The target is a phage integrase SAM-like domain-containing protein from Chromohalobacter beijerinckii, possibly just one domain of it. Its site spans several helices and nearby loops, where arginines and lysines accompany nonpolar and aromatic side chains.

Target sequence: MYDVSFLELVSRYAADKHLRPKSVSTYTAVVRLFRRYLGHEAYPSMVTRPMVIEWRTSIIRTPARPDGITEASWNNYVRHLKALYNFGIKHQLIACSHNPFLEVSVKQPKAPKKSLQPLQR

Starting 94-residue minibinder: SPEDVSDEDIEALFELFINGRFARFFSFLEGFSPEQVLEAMLRLYDRLKERGETVDVEELQDAKILAFFQFSDIDDDEFDDLLDRFEDEIERRQ

A model of the two together, with the target as the first chain:
Amino acid sequence: MYDVSFLELVSRYAADKHLRPKSVSTYTAVVRLFRRYLGHEAYPSMVTRPMVIEWRTSIIRTPARPDGITEASWNNYVRHLKALYNFGIKHQLIACSHNPFLEVSVKQPKAPKKSLQPLQR
Amino acid sequence: SPEDVSDEDIEALFELFINGRFARFFSFLEGFSPEQVLEAMLRLYDRLKERGETVDVEELQDAKILAFFQFSDIDDDEFDDLLDRFEDEIERRQ
């Protein structure tokens, strides 16, 4: 059994779920972002939970590195990738039985109401 | 209230975008409203086109989608509306 590529996985998922074009674009954007982190053509079954946790650590904001992405953004990446993996495993499109995106979401802080950065004009 | 994104912010976003610093690019947008993100993405489009460099429409479209993910209280209809407005405006500018 061969892994389909991440982009083929999106294509198969989109066809199965009858996704609207905007939804297809959204899954594709998340996949391309993840592939950028992987740095090469990785197949879905090559990804492990420790690799996902390492990705999270490298991009999510922390007090020591406040210029990372928000918890909400991370949880949205996870939601999309988890769905693709569940689908791929269920339909035997991925040569693994584990979903590396299980239980990697983070608690979202209660943010104050949005305020603009100091306005210049 | 004055909701325009400053020229200085657009320059900073442009530099982060063209250098592929996407985690920092999205972090820079953290304080923006959804409307300000839309404005910023449109002005980045104009900036890329103005310079005559290769416009990576695919990367910019991915970036706008991913930028909206920071909003935990945006529903699917609002998300779709923001994407539609971006696409309509880009078409008008073609």

All structures and shifts in binding described here are computed, and none has been checked by experiment. Each round makes several swaps in the binder and is compared with the template, the best design so far.

## Round 1

Q: How does the starting design respond to F26I/G31Y/V37A?

A: The combination is predicted to be deleterious. Binder F26 rests against target I69, which the smaller isoleucine only grazes. Y31 reaches target K114 where glycine had no stable contact, and position 37 stays off the interface. Binder E15 gains a salt bridge to target R121, but E30 loses its bridge to target R61. The template stays.

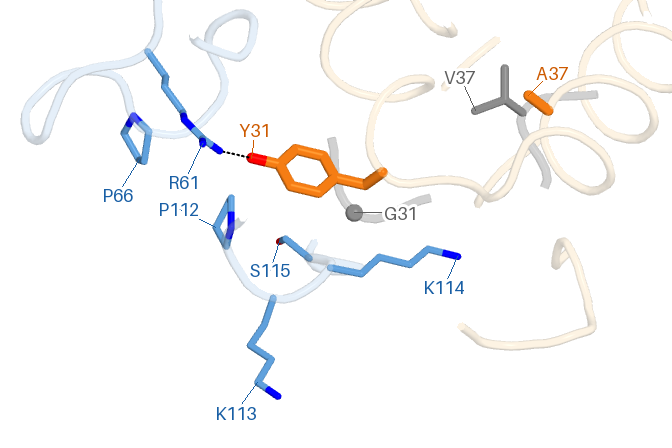
G31Y and V37A are shown with target residues including R61, P66 and K114, with old side chains gray, new ones orange and the target's blue. Dashes in these pictures mark polar contacts in a single prediction; the text counts only contacts that most of the models share.

## Round 2

Q: What does S6N/G31A/I65L do?

A: These swaps are predicted to be deleterious and are dropped. Binder I65 lies against target S25, T26 and A29, while leucine, the same size but differently branched, misses T26. That may loosen the fit. A31 only brushes target L119, and position 6 makes no lasting contact in either form.

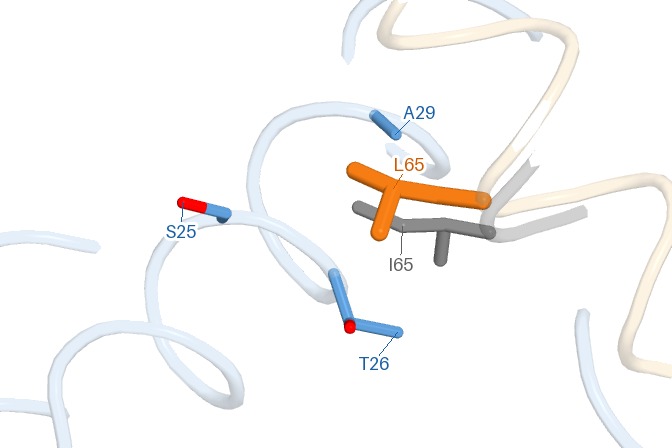
I65L is shown with target S25, T26 and A29.

## Round 3

Q: How does S6T/A23M/F69T fare?

A: It is predicted to be strongly deleterious, and the template stands. Binder F69 normally lies among target T26, V30, S73, N76, Y77 and H80, a space that small, polar threonine would probably fill poorly. However, the variant cannot be placed reliably on the target, so there are no new contacts to test that idea or judge the other swaps.

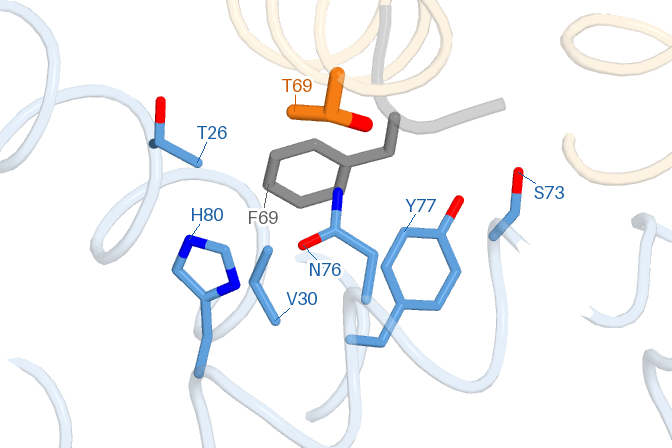
F69T is shown with target T26, V30, S73, N76, Y77 and H80.

## Round 4

Q: What follows from S27G/G31Y/F69M?

A: The set is predicted to be beneficial and becomes the template. The binder repositions, and Y31 now hydrogen-bonds to the backbone of target P66 and leans on L116. G27 gives up serine's hydrogen bonds to the backbone of target D67 and G68. Flexible, nonpolar M69 keeps only target T26 and V30 from phenylalanine's partners.

Binder E30 also gains hydrogen bonds to target T70 while losing its bridge to R61. These new bonds may offset the losses, though no single swap can be credited.

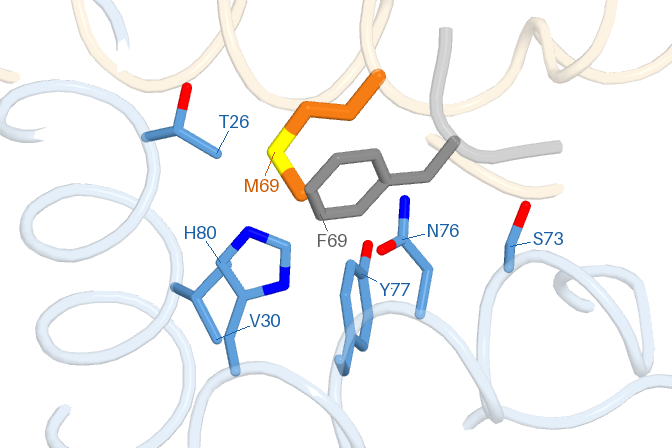
F69M is shown with target T26, V30, S73, N76, Y77 and H80.

## Round 5

Q: What happens with F26I/Q70A/S72P?

A: This trio is predicted to be beneficial and is carried forward. In the template, binder F26 only skims target I69, whereas I26 settles against it. Position 70 touches the target lightly before and after, and position 72 has no stable contact. The backbone of binder G27 gains a hydrogen bond to target R61, and F22 meets target L33. F26I was also part of round 1, so its value may depend on the surrounding residues.

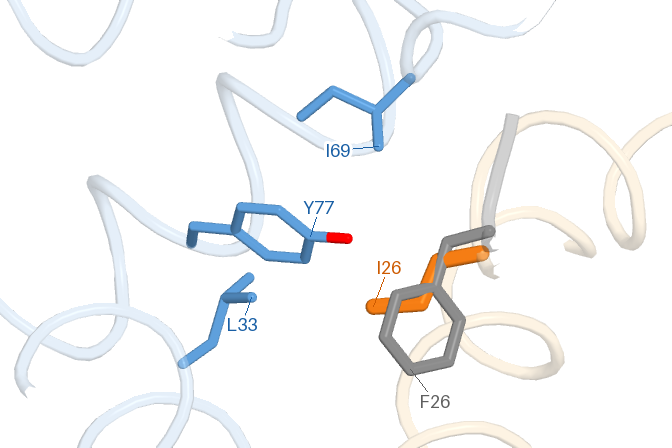
F26I is shown with target L33, I69 and Y77.

## Round 6

Q: What is the effect of I65L/D80A?

A: The pair is predicted to be deleterious, leaving the template unchanged. As in round 2, binder L65 loses isoleucine's contact with target T26. Alanine at 80 has no charge to maintain aspartate's salt bridge to target R20. Either loss could contribute.

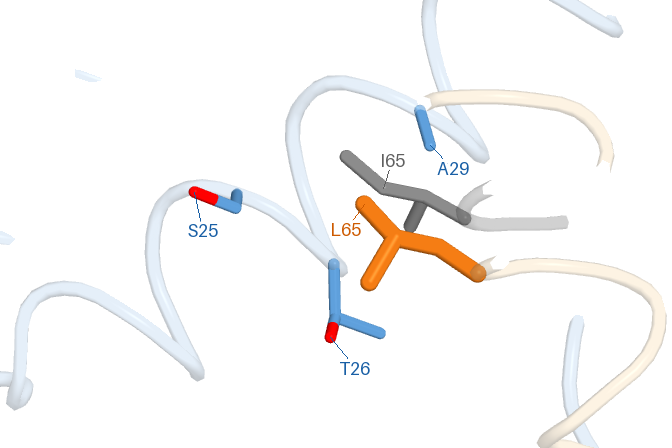
I65L is shown with target S25, T26 and A29.

## Round 7

Q: Where does F22S/I26R/D76Y lead?

A: The result is predicted to be strongly deleterious, and the swaps are discarded. Binder S22 loses most of phenylalanine's contact with target L33 and R36. R26 leaves target I69 for L33 and brings a positive charge near target R36, which probably repels it. Y76 touches target K22 but forfeits aspartate's salt bridge to R20, and binder D80 also switches from target R20 to K22.

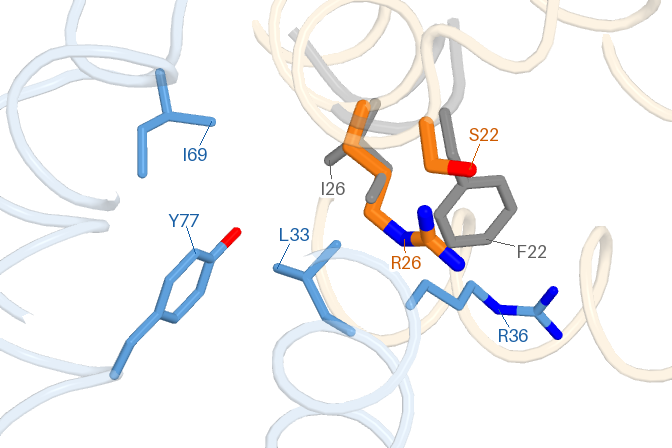
I26R and F22S are shown with target L33, R36, I69 and Y77.

## Round 8

Q: How does the template take G27W/E58D/L66I?

A: The change is predicted to be strongly deleterious and is not kept. Binder D58, one carbon shorter than glutamate, loses the salt bridge to target R32. Bulky W27 contacts target D67, G68 and P118, exchanging a hydrogen bond to R61 for one to the G68 backbone. I66 keeps leucine's partners, target A29, V30, L33 and Y77, so the contacts reveal no cost there.

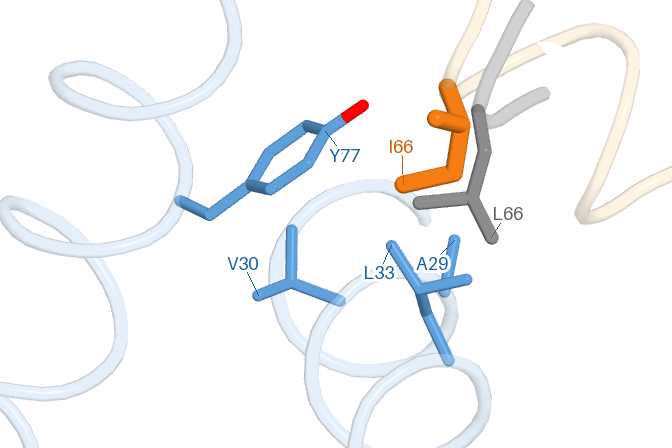
L66I is shown with target A29, V30, L33 and Y77.

## Round 9

Q: What comes of E30S/D76Q?

A: Together they are predicted to be beneficial, giving a new template. Binder S30 trades glutamate's hydrogen bonds with target T70 and S73 for one with R61. Q76 stays against target R20, with a hydrogen bond replacing the salt bridge.

Elsewhere, the backbones of binder L66 and A70 gain hydrogen bonds to target Y77 and S73, respectively, and M69 reaches target H80. The smaller residue at 30 may let the binder's fourth helix sit closer.

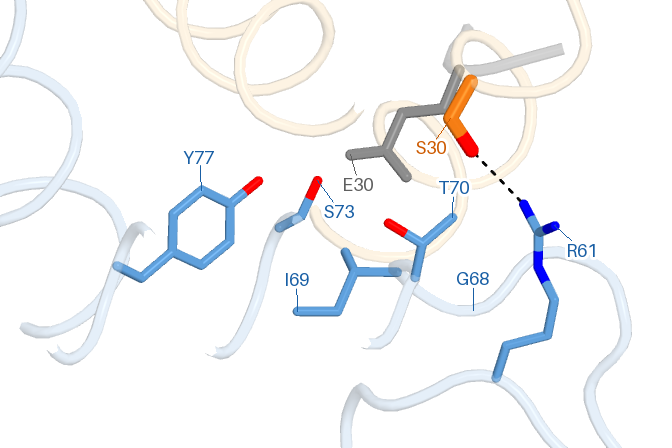
E30S is shown with target residues including R61, T70, S73 and Y77.

## Round 10

Q: What does F22S/F28R/D80Y bring?

A: This set is predicted to be deleterious, so the template holds. Binder S22 hydrogen-bonds to target R36 but gives up the ring's contact with L33. R28 scarcely meets target D67 despite their opposite charges, whereas phenylalanine rested against it. Y80 still touches target K22 but cannot form the salt bridge to R20, and binder Q76 loses that arginine too.

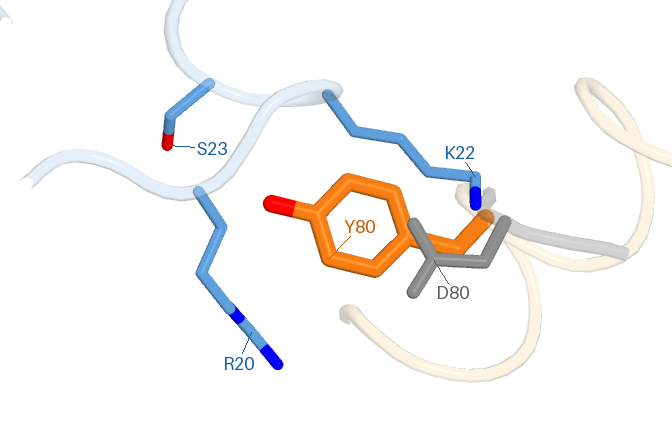
D80Y is shown with target R20, K22 and S23.

## Round 11

Q: How does A23G/D62N compare with the template?

A: It is predicted to be strongly deleterious and is set aside. Glycine removes the methyl group that binder A23 places against target I59, and may also destabilize the helix. N62 remains beside target A29 but, being uncharged, loses the salt bridge to R32. The binder moves, and its A70 backbone no longer bonds to target S73.

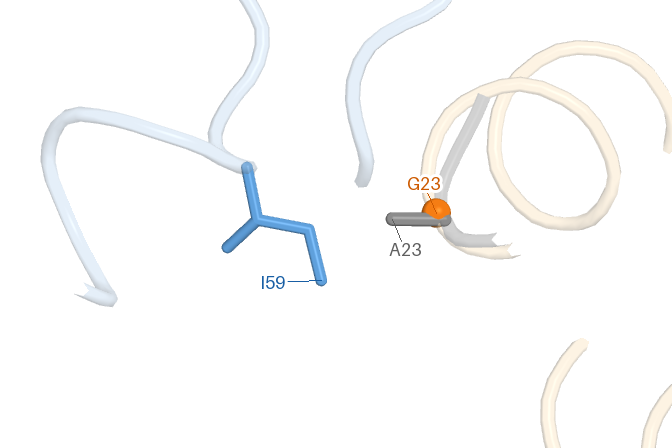
A23G is shown with target I59.

## Round 12

Q: What results from F28L/L83R?

A: Both swaps are dropped, as the pair is predicted to be deleterious. Binder L28 keeps little of phenylalanine's contact with target D67. R83 hardly reaches target K22, where leucine fitted, perhaps because two positive side chains avoid each other. Binder Q76 also loses its hold on target R20.

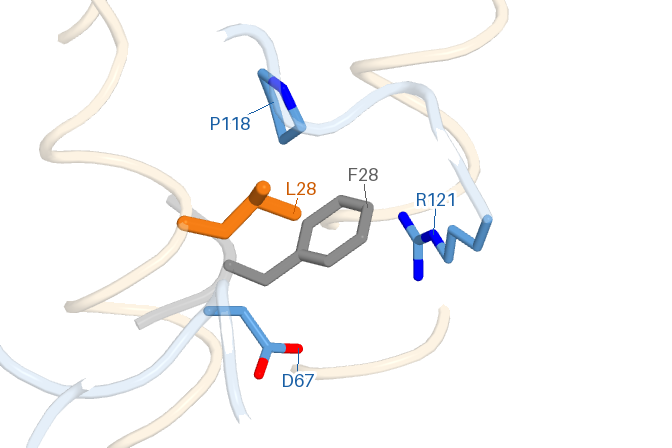
F28L is shown with target D67, P118 and R121.

## Round 13

Q: What about F22Y/L66I?

A: The outcome is predicted to be strongly deleterious, and the template remains. Binder Y22 keeps target R36 but loses L33. I66 retains leucine's four neighbors but not its backbone hydrogen bond to target Y77, and binder M69 loses target T26. These modest changes only partly explain so large a drop. With round 8, they suggest that branching near the backbone may suit position 66 poorly.

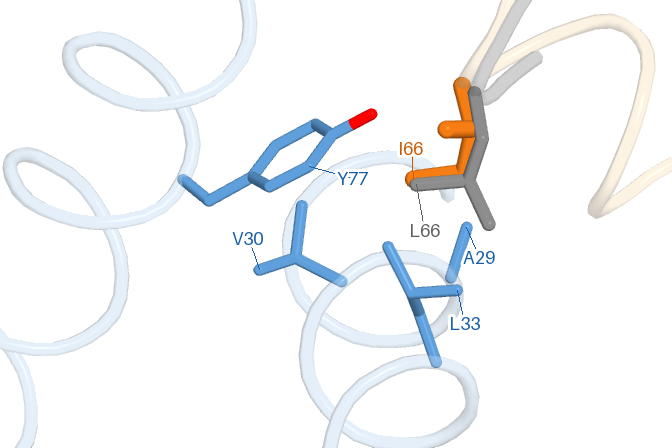
L66I is shown with target A29, V30, L33 and Y77.

## Round 14

Q: How does F22Y/E59R/F79H turn out?

A: It is predicted to be deleterious and is not adopted. Binder R59 replaces a salt bridge to target R36 with a likely repulsion between arginines. The more polar H79 loses phenylalanine's contact with target L119. Y22 keeps both target L33 and R36 this time, so the other swaps offer the clearer explanation.

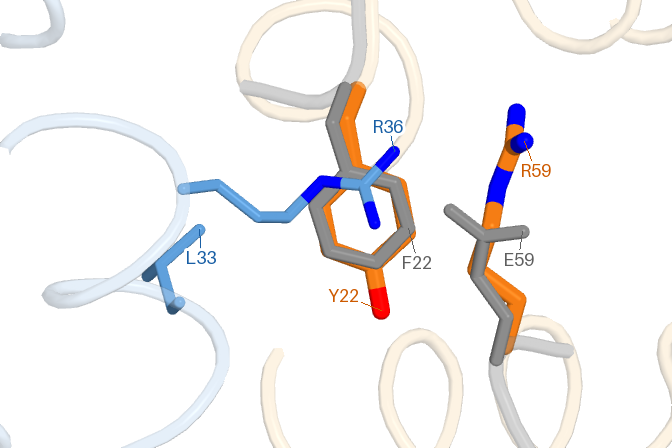
F22Y and E59R are shown with target L33 and R36.

## Round 15

Q: What happens on making S30A/D62N?

A: The pair is predicted to be strongly deleterious, and the template is retained. Binder A30 lacks the hydroxyl that bonded to target R61, and N62 again loses the salt bridge to target R32. Hydrogen bonds to target Y77, S73 and R20 vanish as well. Both designs containing D62N fall steeply, suggesting that this charge matters, although it is never changed alone.

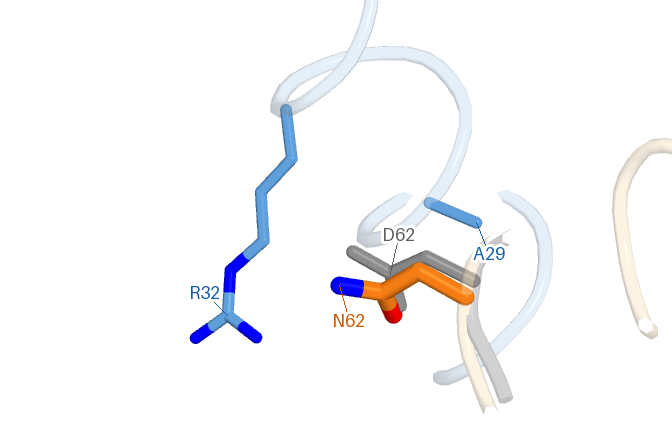
D62N is shown with target A29 and R32.

## Round 16

Q: What does A70V/D73N/L83K do to the interface?

A: Its effect is predicted to be strongly deleterious, so nothing carries forward. Binder V70 presses against target S73 without alanine's backbone hydrogen bond, possibly from crowding. N73 loses a faint contact with target K113, and K83 loses leucine's contact with target K22, consistent with charge repulsion. The binder sits differently, separating its M69 from target H80 and breaking the bridge from D80 to target R20.

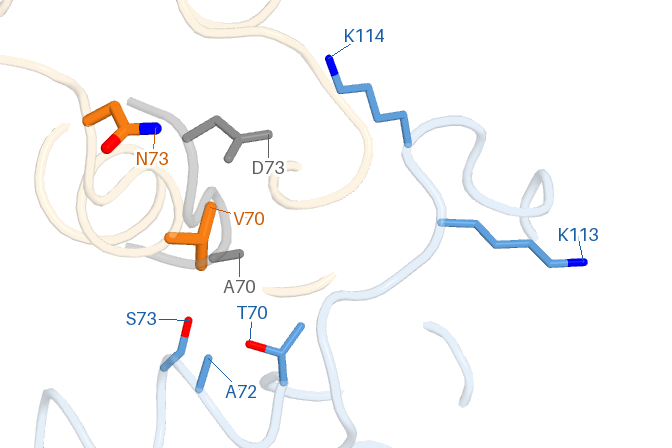
A70V and D73N are shown with target T70, A72, S73, K113 and K114.

## Round 17

Q: What is the outcome of A23V/I26T/D80V?

A: These swaps are predicted to be strongly deleterious and are discarded. Smaller, polar T26 loses the binder's nonpolar contact with target I69. V80 stays against target K22 but forfeits the salt bridge to R20, and a new bridge from binder E87 to target K22 apparently does not compensate. V23 meets target I59 as alanine did.

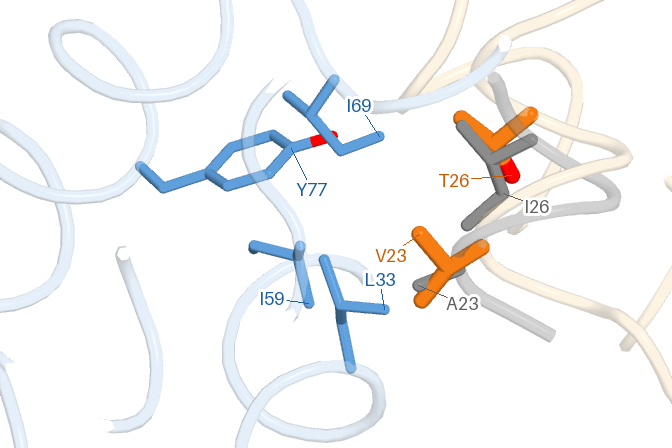
A23V and I26T are shown with target L33, I59, I69 and Y77.

## The resulting design

The best design is the template from round 9, carrying F26I/S27G/E30S/G31Y/F69M/Q70A/S72P/D76Q. It is predicted to be a large improvement on the start, with a confidently modelled interface.

Final sequence: SPEDVSDEDIEALFELFINGRFARFIGFLSYFSPEQVLEAMLRLYDRLKERGETVDVEELQDAKILAFMAFPDIDQDEFDDLLDRFEDEIERRQ

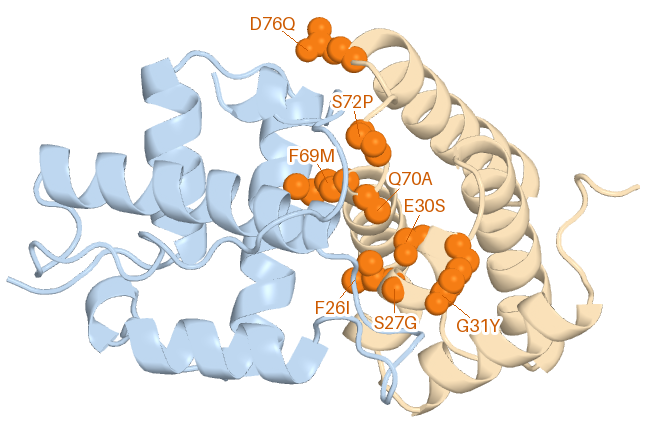
The whole final complex is shown with the target pale blue, the binder pale orange and the side chains that differ from the start as orange spheres.

## What the predictions favor

Because swaps always come in groups, preferences at single positions are inferences. The predictions favor a nonpolar center on the binder's fourth helix, with I65, L66 and M69 covering target T26, A29, V30, L33 and Y77, and a small A70 beside target S73. Acidic residues border this center: binder E58 and D62 pair with target R32, and E59 with R36. On the fifth helix, binder Q76 and D80 engage target R20, L83 and D84 meet target K22, and F79 contacts target L119.

The second helix supplies nonpolar contacts from binder F22 to target L33 and R36, A23 to target I59, I26 to target I69, and F28 to target D67. Small G27 and S30 hydrogen-bond to target R61, while Y31 bonds to the backbone of target P66.

The predictions argue against positive charges at binder positions 26, 59 and 83, shortening the acid at 58, and removing the charge at 62 or 80. They also disfavor bulk at 27, threonine at 69, and interchanging leucine and isoleucine at 65 or 66.